# Mutating an antibody Fv against an InsJ-like helix-turn-helix protein

A helical phenylalanine, surrounded by lysines and arginines, marks the site on the target, the insertion element IS150 protein InsJ-like helix-turn-helix domain-containing protein from Coriobacteriales. All structures and binding effects described here are computed, not measured.

Target: MPVMKGETRNSYPFETKMSAVKAHVEDGMTSAEAMKAYGIKSKSAFFRWCATYRDEGEDSLKPRKRGRPPKKRQ

Starting Fv: VH: QVQLVQSGAEVKKPGSSVKVSCKASGGTSTDVSYHWVRQAPGQGLEWMGEIIQIDGTTDYNQRFKGRVTITADESTSTAYMELSSLRSEDTAVYYCARADVYSKTRDGLIWGQGTLVTVSS VL: DIVMTQTPLSLSVTPGQPASISCRSSQSVVDSDGYNILHWYLQKPGQSPQLLIYEASNRASGVPDRFSGSGSGTDFTLKISRVEAEDVGVYYCMQELLSPYTFGQGTKLEIK

This is the structural model for those sequences.
């Protein structure tokens, strides 16, 4: 397997992403605590999800077909 | 336009501590992180750590764990880096850099002018 | 730690000619969403570093289009299509995927 530990090309399950994001954005957990609690290893992806959730809401984090653009753009 | 202005150069003795400040002016965003990066004379760049201002989360390069403390004061838009138990090899220019944490790009990264810290007997 | 290796460490270029700098990482710098968390900086003589390219291929604001970045995974390239005198300085690649964030050794670009 060419992918090394500490890196990933797979999407996290929707429920994992949403729970981690809400823990940080809504419930006041620090970013480090939320990532640890939900097994999120990528800080860059996590903050991208947080930004997207804040701008576009819960549906924005649902799984997409490869190559499909985001539902909302501004 | 945001600018980062750092405190002035310092000369320190081995075993002491230094605290460098980094003041952001011209901006109002609180959704930022501050990074600290140092550069020994004639050498490359070395990342020391980061603070995420909104929730106080810090992340330190293990090379410096126990010696570096990074803080931020939102009310004054100022970040600080304190390095303790100074050694001669800590002689370097110390830079702060500021980024919007929730930006989908890294396009807004701003660097301070650098602070020379000289550690000598 | 992810080790970033740049080649060459020094290059001397005639004005108007192209330049190419390689950066290799000891492991993938791709995040869970598929983005390459790899950035290029220029430090001009006597100045702070300035961002040139973020996420492998995106030019930062104000950076001339003669600068381009490419690559993915572990192998990245910065190209300058026509070197100008103002391009002198030290170029660094940096990964921001996994703490501690790390820089390459730097590539010094000079005009000959």
């Amino acid at each position: 397997m060419p992918v090394m530990k500490g890196e990933t090309r797979n999407s996290y399950p929707f429920e994992t992403k949403m729970s981690a994001v809400k823990a940080h954005v809504e419930d006041g957990m620090t970013s480090a605590e939320a990532m640890k609690a939900y097994g999120i290893k990528s800080k860059s992806a996590f903050f991208r999800w947080c930004a997207t959730y804040r701008d576009e809401g819960e549906d924005s984090l649902k799984p997409r077909k490869r190559g499909r653009p985001p539902k909302k753009r501004q | 336009q945001v600018q980062l202005v750092q405190s002035g150069a310092e000369v320190k003795k081995p075993g002491s501590s230094v605290k460098v400040s980094c003041k952001a002016s011209g901006g109002t965003s609180t959704d930022v992180s501050y990074h600290w990066v140092r550069q020994a004379p004639g050498q490359g760049l070395e990342w020391m750590g980061e603070i995420i201002q909104i929730d106080g989360t810090t992340d330190y390069n293990q090379r410096f764990k126990g010696r570096v403390t990074i803080t931020a004061d939102e009310s004054t838009s100022t970040a600080y880096m304190e390095l303790s138990s100074l050694r001669s090899e800590d002689t370097a220019v110390y830079y702060c850099a500021r980024a919007d944490v929730y930006s989908k790009t890294r396009d807004g990264l701003i660097w301070g002018q650098g602070t020379l810290v000289t550690v000598s007997s | 730690d992810i080790v970033m290796t740049q080649t060459p460490l020094s290059l001397s270029v005639t004005p108007g000619q192209p330049a190419s700098i390689s950066c290799r990482s000891s492991q993938s710098v791709v995040d869970s969403d598929g983005y390459n968390i790899l950035h290029w900086y220029l430090q001009k003589p006597g100045q702070s570093p300035q961002l040139l390219i973020y996420e492998a291929s995106n030019r930062a604001s104000g950076v001339p289009d003669r600068f381009s970045g490419s690559g993915s995974g572990t192998d990245f390239t910065l190209k300058i299509s026509r070197v100008e005198a103002e391009d002198v300085g030290v170029y660094y690649c940096m990964q921001e995927l996994l703490s501690p964030y790390t820089f390459g050794q730097g590539t010094k670009l000079e005009i000959k």

Numbering is sequential along each chain. Binder residues are marked VH or VL, and unmarked residues, including that phenylalanine, F47, are the target's. Each design is compared with the parent sequence, the best so far.

## VH Y to G at position 102 and K to G at position 104

Both mutations remove CDR-H3 side chains. VH Y102 hydrogen-bonds to H24 and rests against F47, C50, A51 and R54, while VH K104 has no stable contact. The parent sequence is the better predicted binder. The glycines only graze the target, the pose shifts and VH V101 leaves F47, probably reflecting lost aromatic packing or a looser loop.

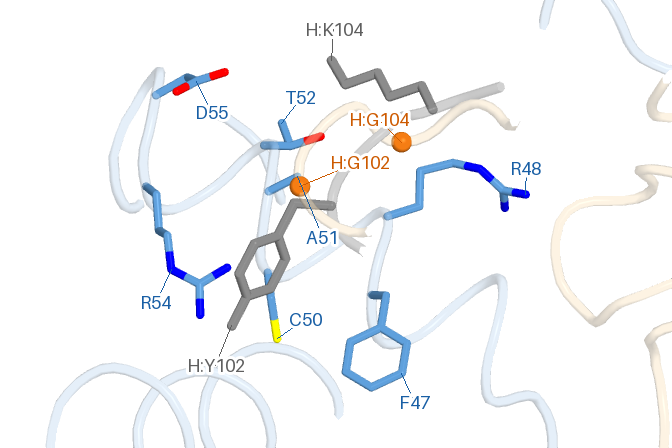
Glycine mutations at VH 102 and 104 near F47, R48 and A51, with old side chains gray, new ones orange and target residues blue. Dashes in these pictures mark polar contacts in a single prediction; only those that persist from model to model count as bonds in the text.

## VH D to N at position 55; VL V to H at position 30

VH D55 lies against H24 and T30 and hydrogen-bonds to the S31 backbone; VL V30 brushes E7 and R9. This design is predicted to bind far less favorably than the parent sequence. It has no reliable pose, so contacts cannot explain the loss.

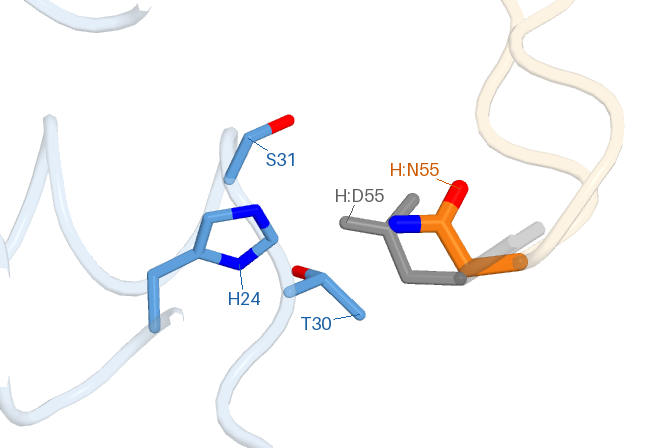
VH D to N at position 55, beside H24, T30 and S31.

## VH D to L at position 55; VL S to K at position 28

Leucine replaces the aspartate bonded to the S31 backbone, and lysine a serine bonded to E7. The interface is predicted to become much weaker. The complex cannot be modelled confidently, though leucine's inability to accept a side-chain hydrogen bond may contribute.

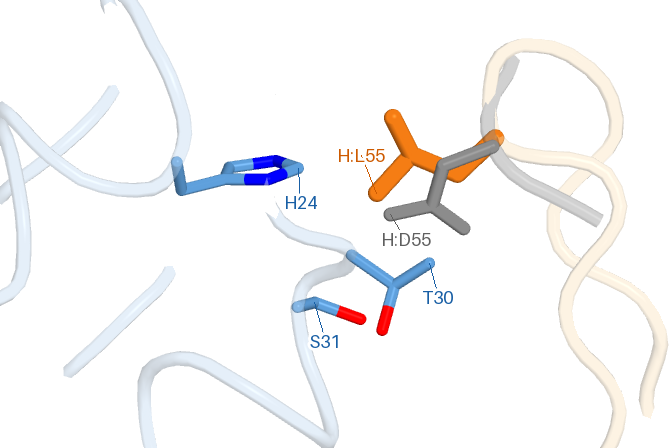
VH D to L at position 55, overlaid on the parent pose near H24, T30 and S31.

## VH D to E at position 31 and I to Y at position 54

VH D31 forms a salt bridge with R54, and VH I54 has no lasting contact. Of the two sequences, this design is the better predicted binder, and it becomes the parent sequence.

VH E31 keeps the bridge, while VH Y54 packs against H24 and hydrogen-bonds to it. The pose shifts, bringing VH T57 onto A32 and VL L98 onto K41, but breaking hydrogen bonds from VL D31 to S44 and VL Y101 to K43. The ring's reach to H24 plausibly helps, although neither mutation is tested alone.

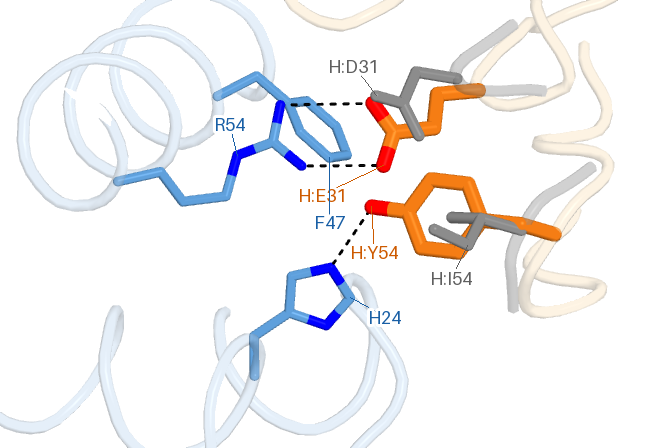
VH D to E at position 31 and I to Y at position 54, with H24, F47 and R54.

## VH E to I at position 50 and Y to F at position 102

VH E50 forms a salt bridge with K43, and VH Y102 covers F47, C50, A51 and R54. This design is computed to bind more favorably than the parent sequence, and both mutations carry forward.

VH F102 preserves the packing, whereas VH I50 hardly reaches K43. VH D59 now packs against K43, and VL D33 gains a bridge to K17 and packing against R48. Shedding polar groups that are costly to bury may explain the gain.

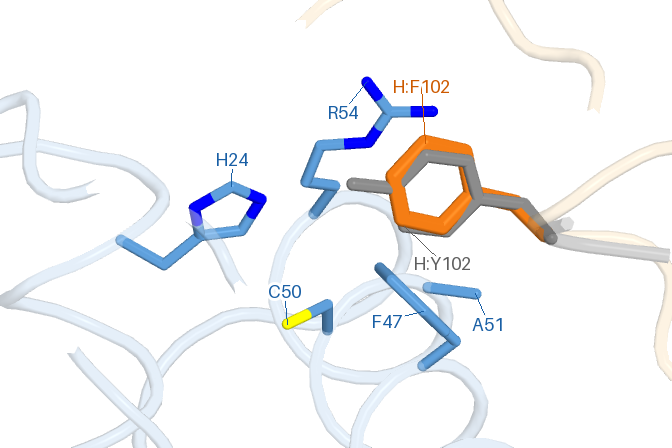
VH Y to F at position 102, against F47, C50, A51 and R54.

## VH T to S at position 57, A to G at position 99 and K to R at position 104

VH T57 hydrogen-bonds to S31 and the A32 backbone and rests on A32. VH A99 has no stable contact, and VH K104 grazes target D55 and E56. The predicted interface becomes stronger, making this design the parent sequence.

VH S57 adds a hydrogen bond to T30, and VH D55 settles against H24. VH R104 lies against R48 despite their like charges, VL D33 loses its packing there, and VH G99 stays out of contact. A closer CDR-H2 fit may help, but the contributions are not separable.

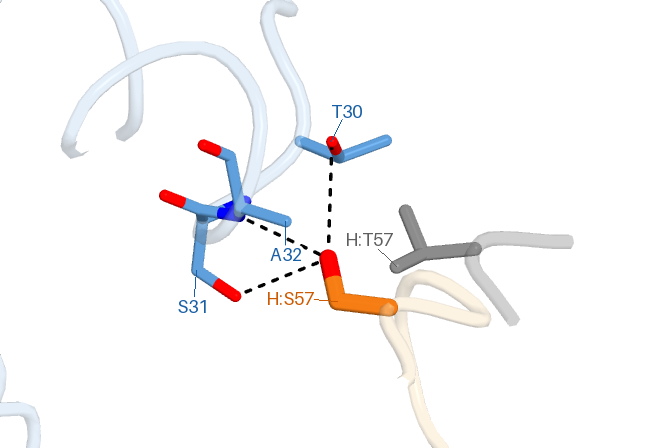
VH T to S at position 57, beside T30, S31 and A32.

## VH I to T at position 52 and Y to F at position 54; VL S to G at position 32

VH I52 contacts F47, VH Y54 hydrogen-bonds to H24, and VL S32 meets Y12. The parent sequence is by far the better predicted binder. No dependable pose emerges; reduced nonpolar cover for F47 and the missing tyrosine hydroxyl are possible causes.

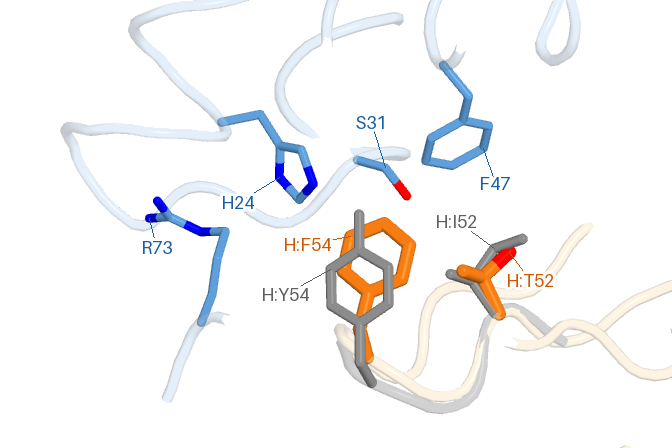
VH I to T at position 52 and Y to F at position 54, overlaid on the parent pose near H24 and F47.

## VH F to Y at position 102; VL L to N at position 97 and Y to L at position 101

VH F102 covers F47, C50, A51 and P69. VL L97 skims K41 and S42, and VL Y101 skims K43. Computed binding is less favorable than for the parent sequence.

VH Y102 hydrogen-bonds to H24 and trades P69 for R54, while VH D55 loses its H24 packing. VL N97 remains marginal and VL L101 loses touch. The added hydrogen bond apparently does not offset the other changes.

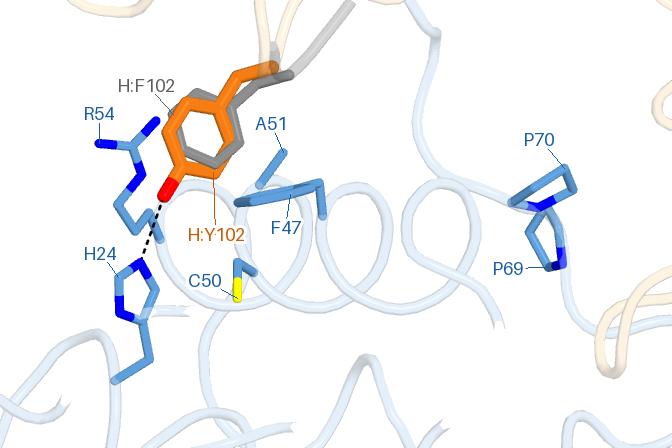
VH F to Y at position 102, among H24, F47, R54 and P69.

## VH T to N at position 30; VL S to I at position 28

Neither original residue steadily contacts the target in the parent sequence. The predicted interface becomes neither stronger nor weaker, and the mutations are dropped. Although the pose shifts, both replacements stay out of contact, which probably explains the tolerance.

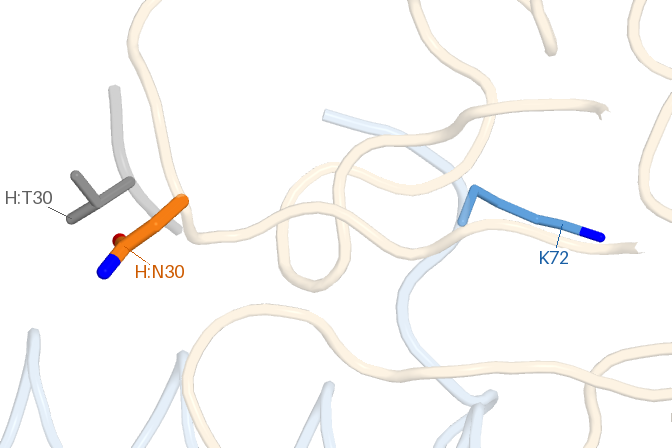
VH T to N at position 30, with K72.

## VL S to P at position 32 and L to F at position 98

VL S32 rests on Y12, and VL L98 on K41. Neither sequence is the better predicted binder, so the parent sequence stands. VL P32 additionally reaches N10, A45 and W49, and VL F98 adds T8 and N10. The contacts do not explain why broader packing brings no gain.

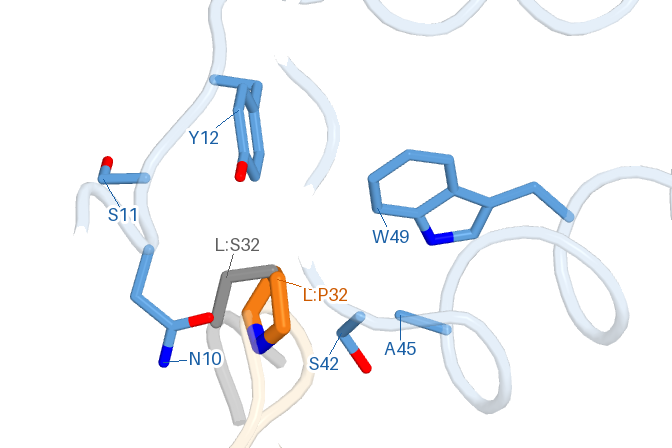
VL S to P at position 32, among N10, Y12, A45 and W49.

## VH D to E at position 55 and F to Y at position 102

VH D55 touches H24 and T30 and hydrogen-bonds to the S31 backbone and side chain; VH F102 spans F47, C50, A51 and P69. This design is predicted to bind less favorably than the parent sequence.

VH E55 keeps the S31 bonds but leaves H24, and VH Y102 exchanges P69 for R54. VH S57 loses its hold on S31 and A32, suggesting that the longer acid displaces its neighbor.

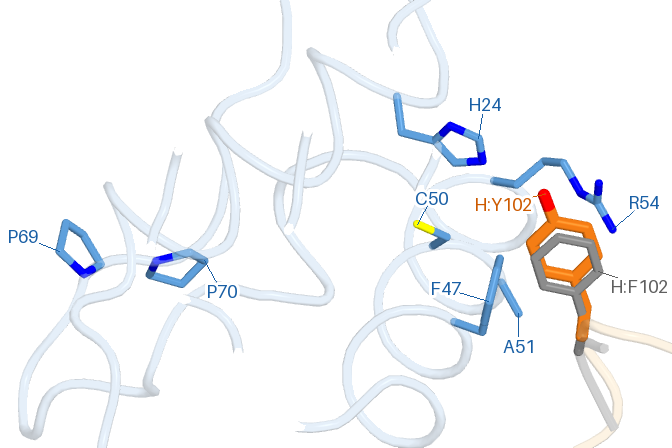
VH F to Y at position 102, near F47, R54 and P69.

## VH T to S at position 30; VL S to P at position 32 and S to T at position 99

VH T30 has no stable contact, VL S32 meets Y12, and VL S99 brushes K43. Predicted interface strength is about unchanged, and the parent sequence is retained. Proline again adds N10, A45 and W49 without evident benefit, while the other mutations are probably too peripheral to matter.

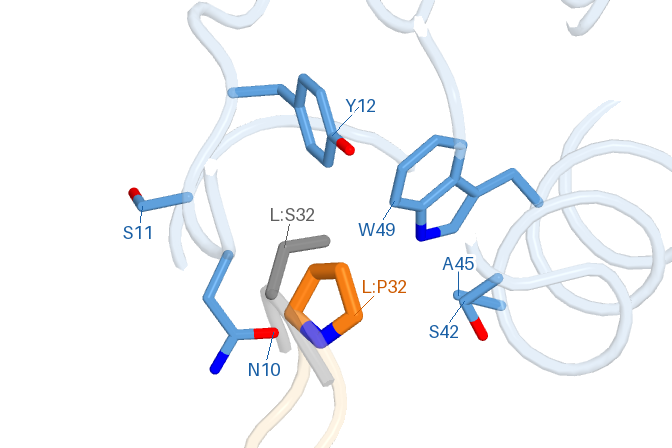
VL S to P at position 32, facing N10, Y12, A45 and W49.

## VL D to E at position 31 and Y to F at position 101

VL D31 forms a salt bridge with R48, and VL Y101 lightly touches K43. Prediction strongly favors the parent sequence. The design's pose is too uncertain to show why, though the bridge may require the shorter acid.

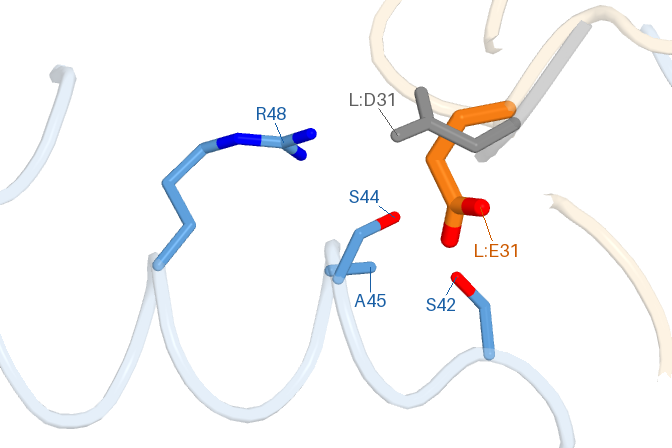
VL D to E at position 31, overlaid on the parent pose near S44 and R48.

## VH E to G at position 31 and V to Q at position 101

VH E31 pairs with R54, and VH V101 lies against F47. This design is expected to bind far less favorably than the parent sequence. VH G31 loses contact, VH Q101 still meets F47, and VH D55 leaves H24. The missing salt bridge and a polar amide against the ring are both plausible costs.

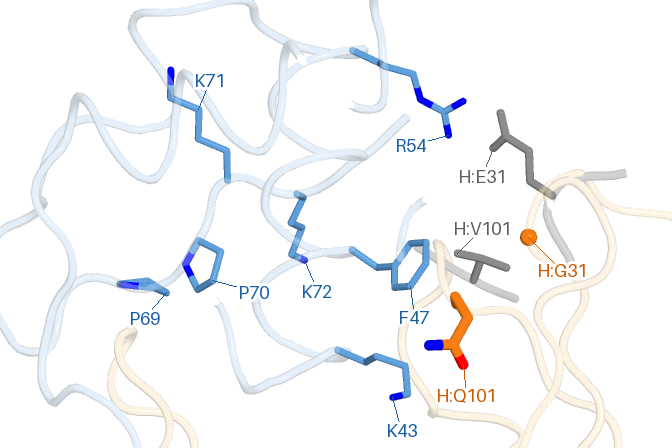
VH E to G at position 31 and V to Q at position 101, with F47 and R54.

## VL S to T at position 28 and L to E at position 97

VL S28 lacks a steady partner, and VL L97 grazes K41 and S42. The interface is expected to be about as strong as before, so neither mutation is kept.

In a shifted pose, VL T28 hydrogen-bonds to the T8 backbone, and VL E97 to N10, S42 and S44. Desolvating the acid and losing VH D55 packing against H24 may cancel these gains.

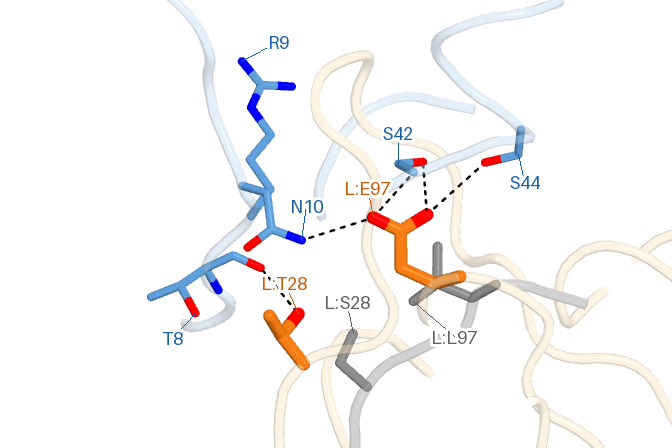
VL S to T at position 28 and L to E at position 97, with T8, N10, S42 and S44.

## VH F to G at position 102; VL Y to I at position 35

VH F102 covers F47, C50, A51 and P69, and VL Y35 leans on R48. The parent sequence is much the better predicted binder. VL I35 still meets R48, but VH G102 only grazes A51, and the pose shifts. Loss of the VH ring is the likeliest cause, consistent with the earlier glycine design.

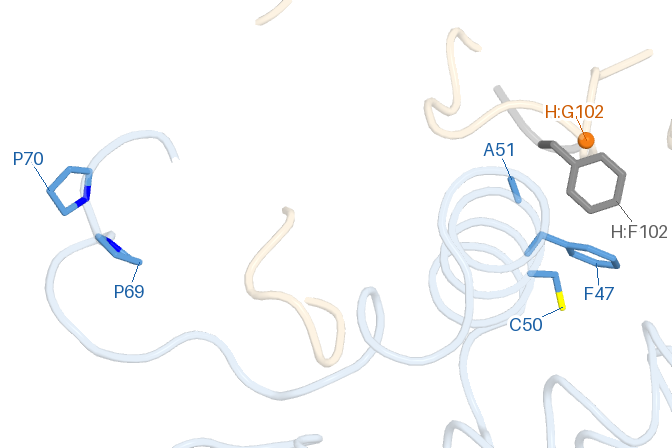
VH F to G at position 102, opposite F47, C50, A51 and P69.

## VH Y to I at position 54 and F to Y at position 102

Both mutations restore starting residues, replacing VH Y54 at H24 and VH F102 at F47, C50, A51 and P69. Modelled binding is far less favorable than for the parent sequence. The pose shifts, VH I54 and VH D55 both lose H24, and VH Y102 trades P69 for R54. Uncovering H24 probably contributes.

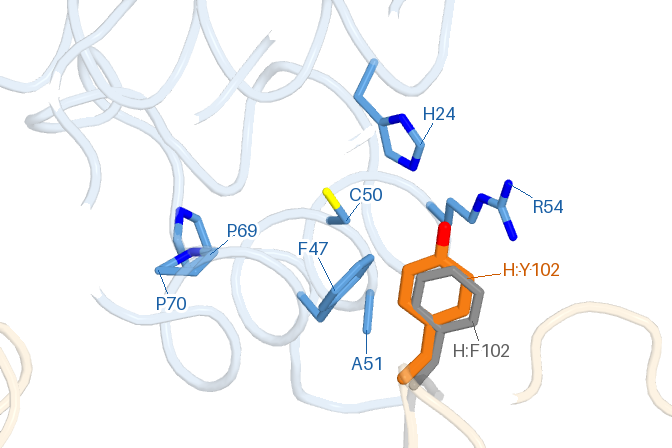
VH F to Y at position 102, with H24, F47, R54 and P69.

## Final design and what the predictions favor

The best design carries VH E31, I50, Y54, S57, G99, F102 and R104, with VL unchanged. It is predicted to bind far better than the starting Fv, through a confidently modelled interface.

Final Fv: VH: QVQLVQSGAEVKKPGSSVKVSCKASGGTSTEVSYHWVRQAPGQGLEWMGIIIQYDGSTDYNQRFKGRVTITADESTSTAYMELSSLRSEDTAVYYCARGDVFSRTRDGLIWGQGTLVTVSS VL: DIVMTQTPLSLSVTPGQPASISCRSSQSVVDSDGYNILHWYLQKPGQSPQLLIYEASNRASGVPDRFSGSGSGTDFTLKISRVEAEDVGVYYCMQELLSPYTFGQGTKLEIK

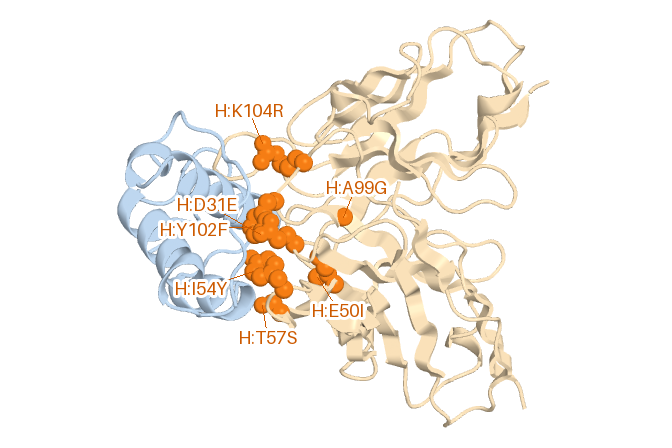
The final complex, with the target pale blue, the binder pale orange and side chains that differ from the start as orange spheres.

The predictions favor nonpolar cover for F47 from VH I52, VH V101 and an aromatic ring at VH 102, preferably phenylalanine. H24 suits a tyrosine at VH 54, while T30 to A32 suit short hydrogen-bonding side chains, VH D55 and VH S57. Acids meet the surrounding positive charges: VH E31 at R54, VH D59 at K43, VL D31 at R48, and VL D33 at K17 and R48.

Because the mutations come in groups, individual preferences remain inferences. The predictions disfavor designs that remove the ring at VH 102, replace VH Y54 or VH D55, put polar residues at VH 52 or 101, drop the acid at VH 31 or lengthen the one at VL 31. Extra VL contacts around T8 and N10 bring no predicted gain.